The target is a short-chain dehydrogenase from Streptomyces sp. CB02923.

Target sequence: MIEQNEEAHIVNTASLAGLLTGGSLYGATKTAVVSLSETVHLELVEGGRKPRISVLCPGLVDTKIYLSQRNRPARLSDAGTIPPGWSADEARHSFQKFGTRPRTIGNEVVRAIHEERFYVLTHPEYKEHIKHRMDCILTNENPTRLPPPGT

Starting binder: GKKYIEIIVNIELPVSEEDMREIQEVLPEELKKLMNRPDPEAKARLYPKGGMWYIDLVVRARR

Predicted complex (target, then binder):
Amino acid sequence: MIEQNEEAHIVNTASLAGLLTGGSLYGATKTAVVSLSETVHLELVEGGRKPRISVLCPGLVDTKIYLSQRNRPARLSDAGTIPPGWSADEARHSFQKFGTRPRTIGNEVVRAIHEERFYVLTHPEYKEHIKHRMDCILTNENPTRLPPPGT
Amino acid sequence: GKKYIEIIVNIELPVSEEDMREIQEVLPEELKKLMNRPDPEAKARLYPKGGMWYIDLVVRARR
């Protein structure tokens, strides 16, 4: 596919669910995308290869479907992005405060490619939740969930 | 071999077709600018699958 001496940058989509605990089968699948992408990145860098890879990890996207109510999913969990254990009201409140517009997703991908960043985290309000997962591992604590950002 | 620069972007989001079209309108043009090469070309597919919408985009230019 990529020939010798070619430069390339590949962006694949995972999800915040791939970096957090408790995303069910969807989360497990997205964790696999993140892990495989990390492996490819390491192999490219360690092999002195020119292609780069980024993994886009979006959270809740501010979509006209939700706001227009025309084709709104029956629940926010229908989109596969709301962690179990959050109430619909808590998720909606956090979404209203931190939701990311589609155009912003595109712009962040462009910026990540320009800056040669591997992780494209379009919802920085979830960095504390990612850290919490790691903290549980490092301190031998059983997994727990933080409440939605901004609550 | 050939000497090319490629940008390959695969986006998957649980959004409307209209929302993905907003990304599709911006992303190819911004990536062509980023390449900063004469005659860049972009090919994009926009399609639904399993409750998600997808963009598969390739932007290519000579080094």

All structures here, and every verdict on whether binding rose, fell or held steady, came from computation rather than experiment.

## Variant 1: I5N

I5N, in the loop before the binder's first strand, was predicted to boost binding greatly. Isoleucine had rested against target E7, whereas asparagine formed a backbone-to-backbone hydrogen bond with it. The binder's neighboring Y4 also gained contact with target E7 and A8 and a hydrogen bond to H9. The swap probably helped the loop continue the strand's pairing with the target. This variant became the incumbent, the design to beat.

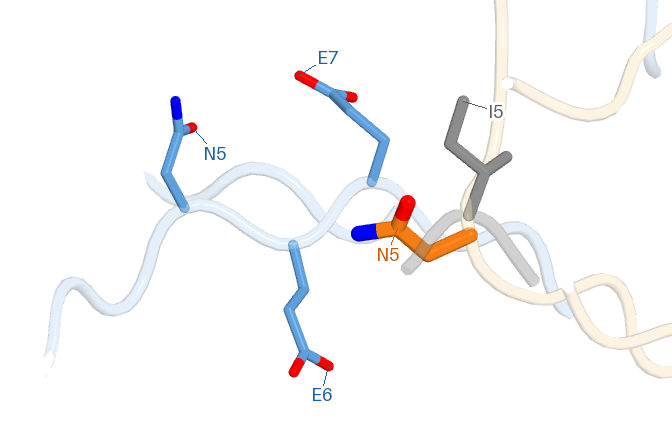
I5N beside target N5, E6 and E7, with the old side chain gray, the new one orange and target residues blue. Throughout, dashed lines are the polar contacts of just the one model drawn; the text goes by what most predictions agree on, which may be fewer bonds.

## Variant 2: I7W, L31E, L34M

Combining I7W in the first strand with L31E and L34M in the first helix made the modelled interaction much weaker. The original side chains had covered target V110, I113 and H114, and the variant could not be placed reliably. Added bulk or charge on this largely hydrophobic patch could be responsible, but no swap was isolated.

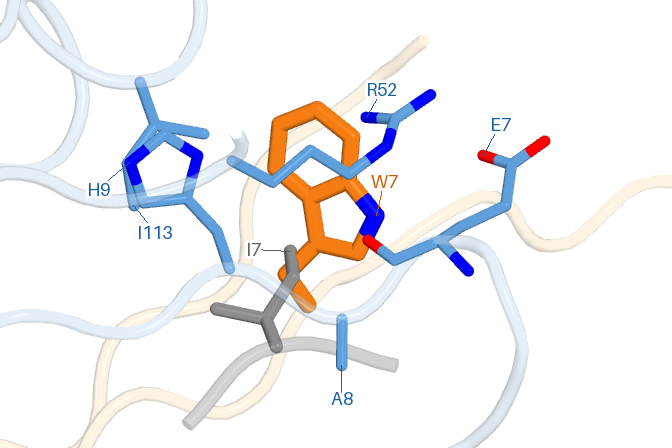
I7W with target E7, A8, H9, R52 and I113.

## Variant 3: L13F

Predicted binding was sharply reduced by L13F, in the first strand. Phenylalanine touched target P58 and I105 just as leucine had, but the binder's distant Y4 lost its hydrogen bond to H9 and its contact with I113. The larger ring may have shifted the binder's seating.

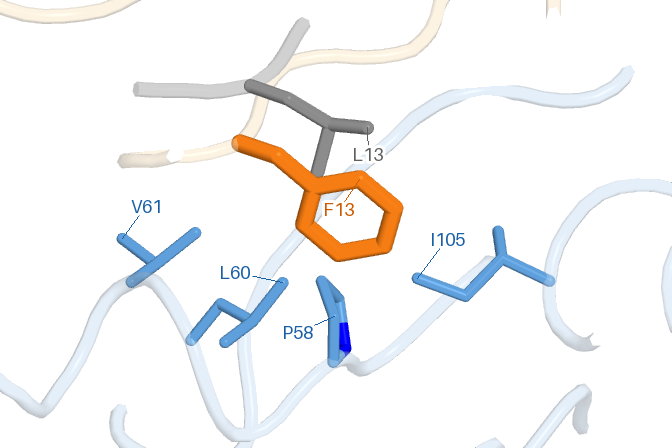
L13F with target P58, L60, V61 and I105.

## Variant 4: K2L, I11Y, I23V

Together, K2L in the opening loop, I11Y in the strand and I23V in the helix were computed to be highly unfavorable. Tyrosine reached beyond isoleucine's partner, target L56, to I105, G106 and V109, and hydrogen-bonded to the P102 and G106 backbones. However, V23 lost target I105, binder L27 lost V109, and L2 only grazed H114. Tyrosine may have crowded the binder's helix, though the blame could not be assigned.

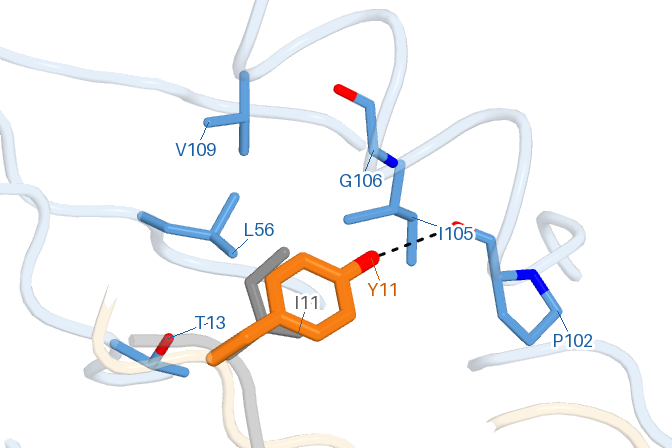
I11Y with target L56, P102, I105, G106 and V109.

## Variant 5: K3E, E6M, I11V

With K3E in the loop and E6M and I11V in the strand, predicted binding was essentially unchanged. Position 3 still only brushed target E7, methionine kept the backbone hydrogen bond to H9, and the shorter valine made little contact with L56. Small gains and losses may have cancelled, and the incumbent stayed.

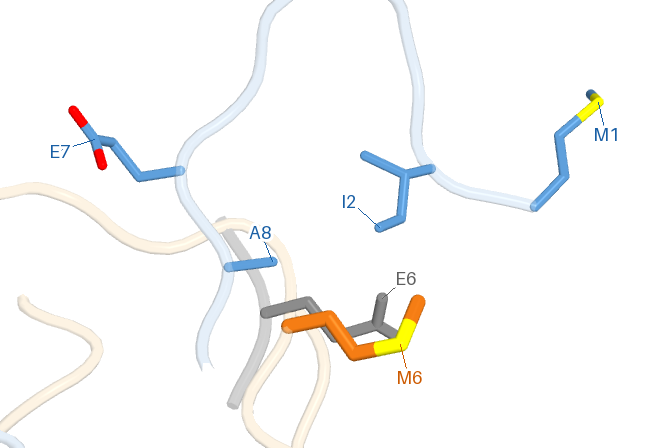
E6M with target M1, I2, E7 and A8.

## Variant 6: I8V

The strand swap I8V left predicted binding about the same. Valine preserved the backbone hydrogen bonds to target H9 and V11 and the contact with I10. Both residues branch at the beta carbon, which suits strands, and the extra methyl group seemed dispensable. The swap was not kept.

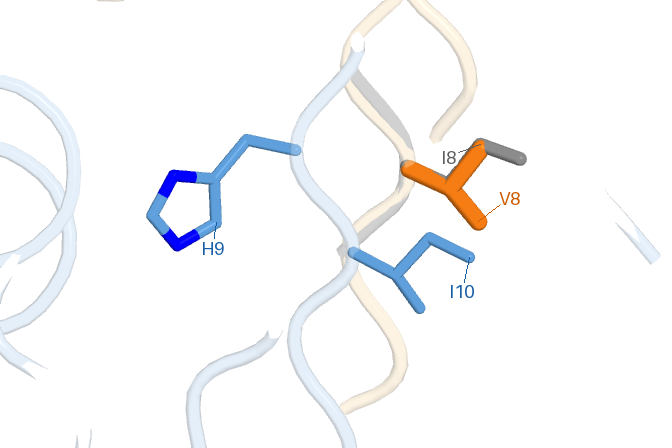
I8V with target H9 and I10.

## Variant 7: D19P

D19P, in the first helix, was predicted to diminish binding severely. Proline still touched target P102 but lost aspartate's hydrogen bond to T63. Farther along, binder E22, I23 and L27 lost contact with target R103, I105 and V109, respectively. Lacking a backbone NH, proline may have distorted the helix.

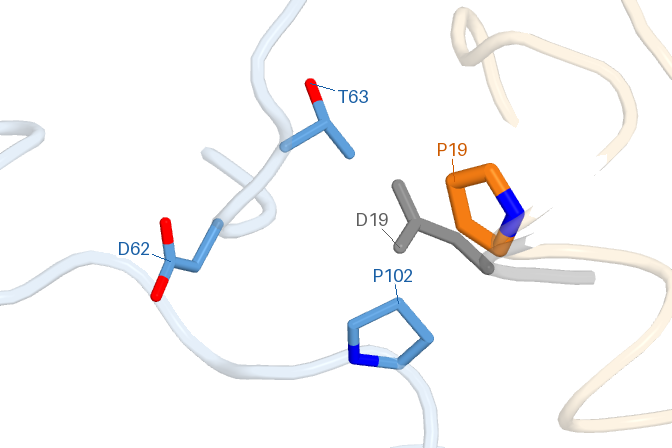
D19P with target D62, T63 and P102.

## Variant 8: L31F

The helix variant L31F was predicted to bind far more weakly. Leucine had nestled against target V110, while phenylalanine yielded no dependable binding arrangement. Hydrophobicity alone was apparently insufficient, and the rigid ring may not have fitted.

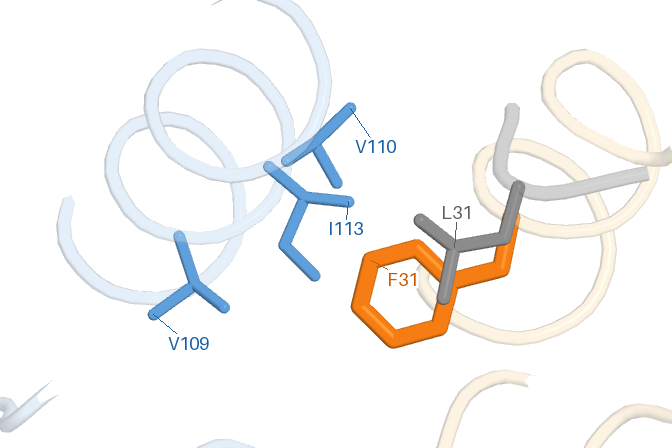
L31F with target V109, V110 and I113.

## Variant 9: E6L

E6L, at the start of the strand, improved predicted binding. Glutamate had offered a backbone hydrogen bond to target H9. Leucine kept it, added backbone pairing with E7, and lay against target E6 and A8. Removing a negative charge near the target's glutamates and adding nonpolar surface may both have helped, although methionine had brought no net gain alongside other swaps. The incumbent now carried I5N and E6L.

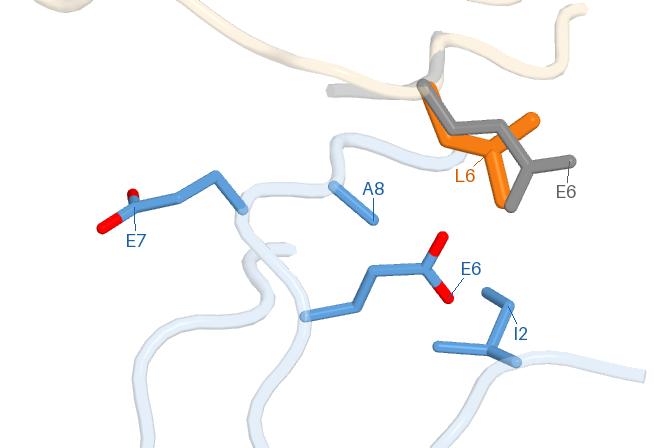
E6L with target I2, E6, E7 and A8.

## Variant 10: P14D

The modelled interaction became much weaker with P14D, in the loop after the strand. Proline's contact with target A79 gave way to a salt bridge with R72, and binder S16 lost touch with I65. The new charge pair apparently did not repay the lost packing or loop rigidity in this setting.

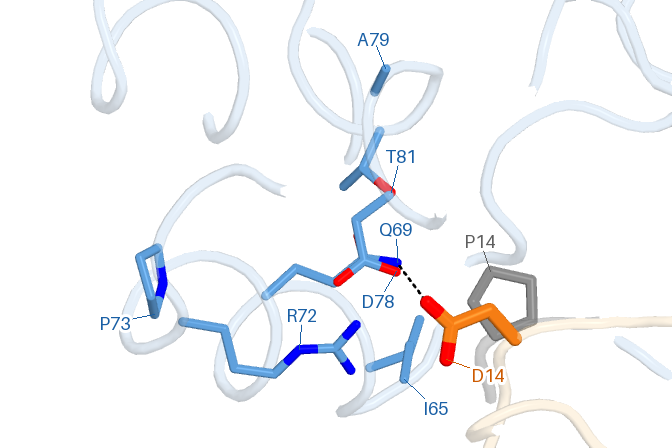
P14D with target I65, R72 and A79.

## Variant 11: Y4D

Y4D, in the opening loop, was computed to be strongly unfavorable. Tyrosine had spanned target E7, A8, H9 and I113, hydrogen-bonding to H9 and the I113 backbone. Aspartate replaced all this with a salt bridge to R52. It was probably too short and polar to stand in for an aromatic anchor.

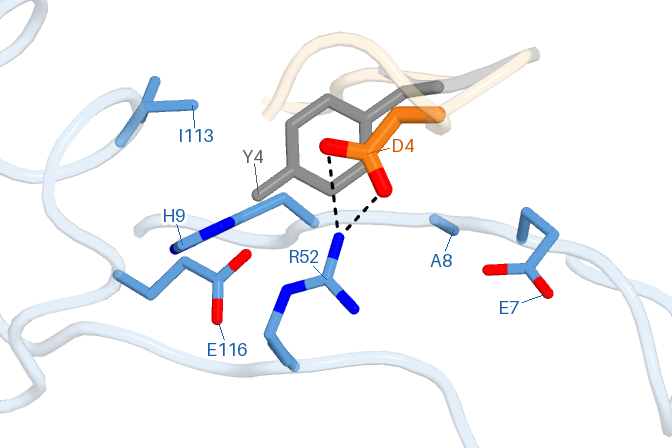
Y4D with target E7, A8, H9, R52 and I113.

## Variant 12: L31S

Predicted binding fell steeply with the helix swap L31S. Leucine's contact with target V110 gave way to a complex too uncertain to interpret. Glutamate (with other swaps), phenylalanine and now serine had all left the placement in doubt, suggesting a need for both leucine's shape and its hydrophobicity.

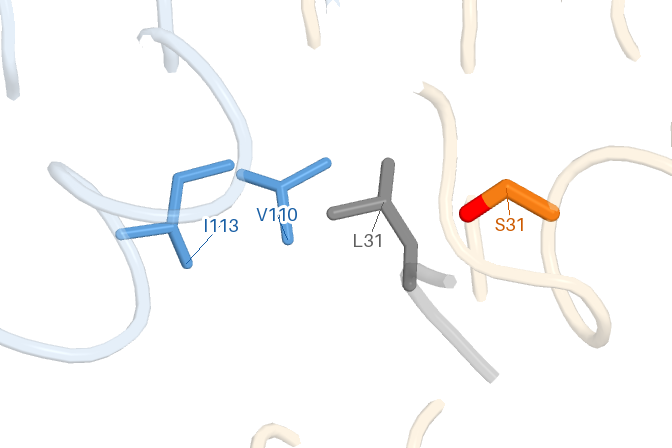
L31S laid onto the earlier design's pose, with target V110 and I113.

## Variant 13: G51M

G51M, in a later loop, made no appreciable difference to predicted binding. Neither residue engaged the target consistently, so the longer side chain probably had nothing to grip. The incumbent was retained.

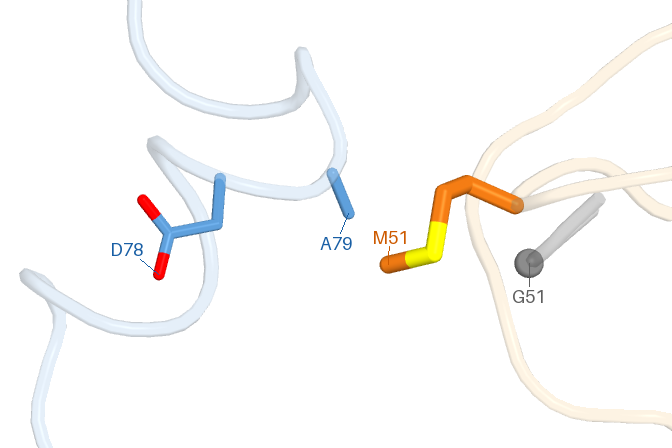
G51M with target D78 and A79.

## Variant 14: K2N

Predicted binding held steady with K2N in the opening loop. Lysine had formed a salt bridge with target E7, hydrogen-bonded to the K50 backbone and touched E116, whereas asparagine made no lasting contact. Such interactions may be worth little at an exposed chain end. K2 stayed.

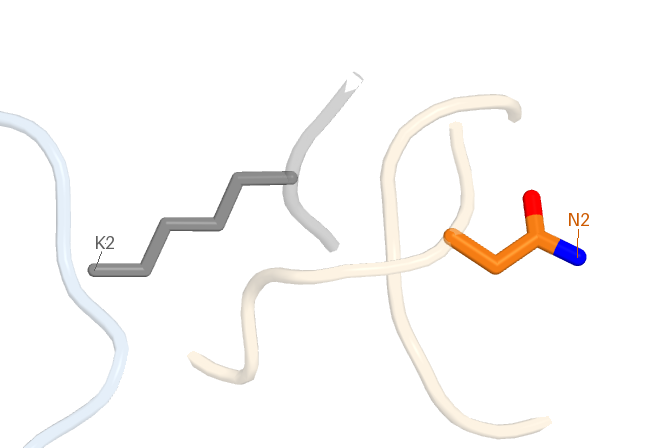
K2N, with the old binder laid onto the new pose and no target residue close enough to draw.

## Variant 15: N5I, L6E, E41I

N5I and L6E, which restored the starting residues, combined with E41I in the second strand to diminish predicted binding greatly. Position 5 lost its backbone bond to target E7, position 6 lost its side-chain contacts with target E6 and A8, and binder Y4 lost its hydrogen bond to H9. Position 41 stayed off the interface, so the reversals were the likelier cause.

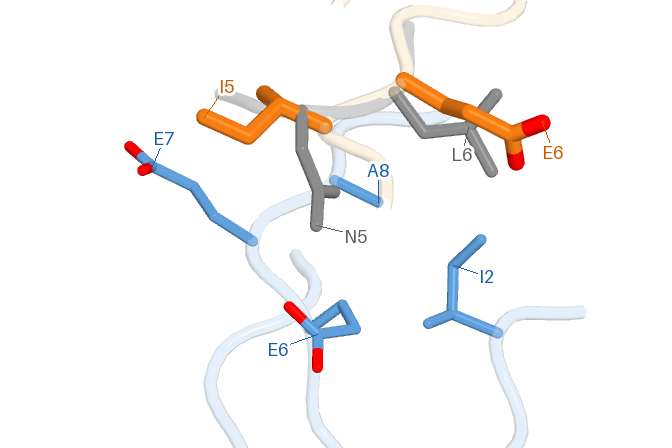
L6E and N5I with target I2, E6, E7 and A8.

## Variant 16: N5D, P14D, V15L

The loop swaps N5D, P14D and V15L left the modelled interaction about as strong as before and were not adopted. D5 added a hydrogen bond to the target E7 backbone, while L15 kept V61 and traded T63 for T100. D14 gave up target A79 and sat near the like-charged D62. Since P14D alone had been costly, its companions may have compensated.

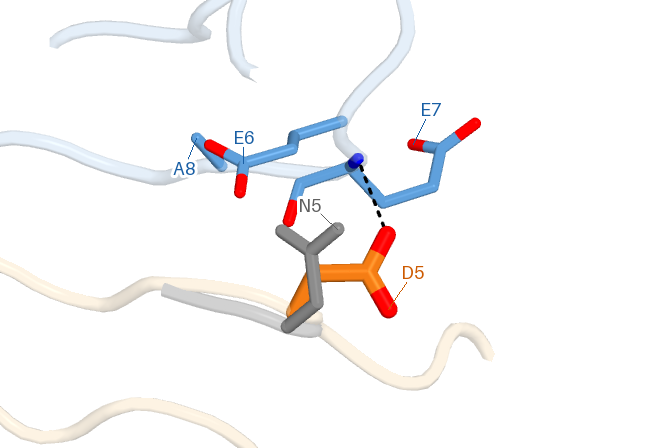
N5D with target E6, E7 and A8.

## Variant 17: I8L

The strand variant I8L was predicted to bind more weakly. Leucine kept the backbone bonds to target H9 and V11 and the contact with I10, but binder N10 lost its hydrogen bond to N12, and binder N5 lost target E6. Given that valine was tolerated, beta branching may help hold this strand in shape.

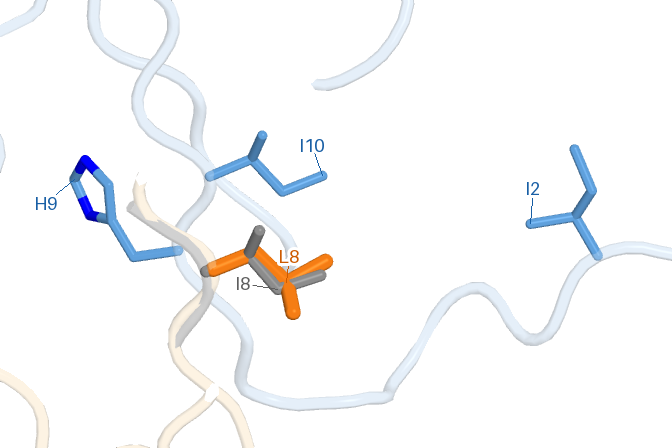
I8L with target I2, H9 and I10.

## Variant 18: K3S

K3S, in the opening loop, reduced predicted binding. Both side chains only skimmed target E7, and binder R37 even gained a salt bridge with it. The contacts did not explain the decline.

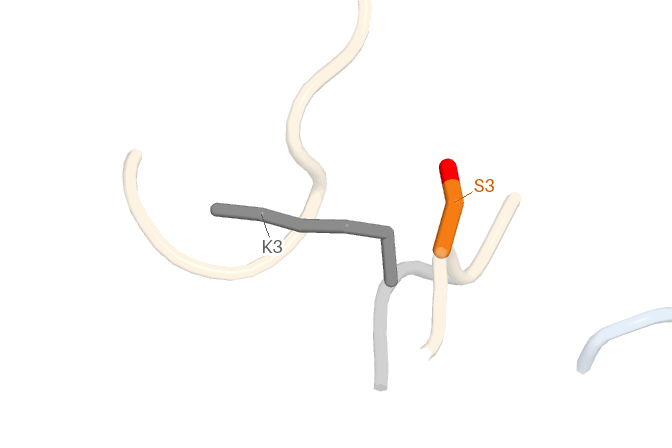
K3S, with no target residue near enough to draw.

## Variant 19: N5D, V15L, P28A

The loop swaps N5D and V15L, joined by P28A in the helix, were computed to be favorable. D5 again added a hydrogen bond to the target E7 backbone, and L15 kept V61 while losing T63. Binder K2 gained a salt bridge to E116, and L6 reached target I2. Position 28 made no regular target contact, though alanine may have steadied the helix. Keeping P14 may also have mattered, but no swap could be credited individually. All three were kept.

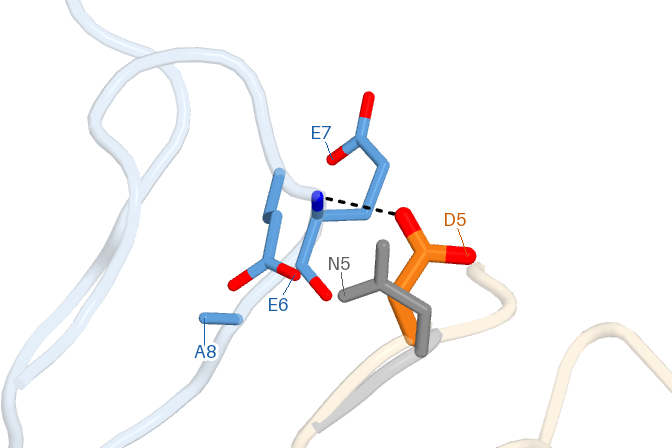
N5D in this combination, with target E6, E7 and A8.

## What the target wants

Variant 19 was the best overall, carrying I5D, E6L, V15L and P28A relative to the start. It was predicted to bind far more tightly than the starting binder, with a confidently modelled interface.

Final binder: GKKYDLIIVNIELPLSEEDMREIQEVLAEELKKLMNRPDPEAKARLYPKGGMWYIDLVVRARR

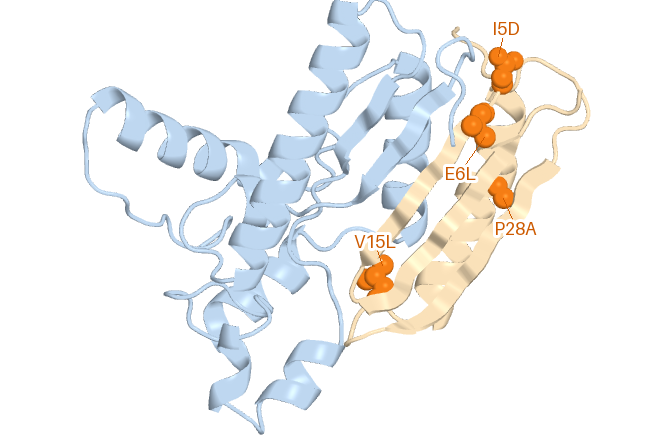
The final complex, with the target pale blue, the binder pale orange and side chains that differ from the start as orange spheres.

The predictions favored a binder whose residues 5 to 12 pair through their backbone with target E7, H9, V11 and T13. Along this stretch they preferred asparagine or aspartate at 5, leucine at 6 and a beta-branched residue at 8, with Y4 just ahead bridging target H9 and I113.

They also favored aliphatic side chains against the target helix running from P102 to H114, supplied by binder I7, L13, I23, V26, L27, L31 and L34. Of these, L31 tolerated none of the replacements tried.

The changes to avoid, by these predictions, were phenylalanine at 13 or 31, polar residues at 31, proline at 19, serine at 3, and trading Y4 or P14 for a lone salt bridge.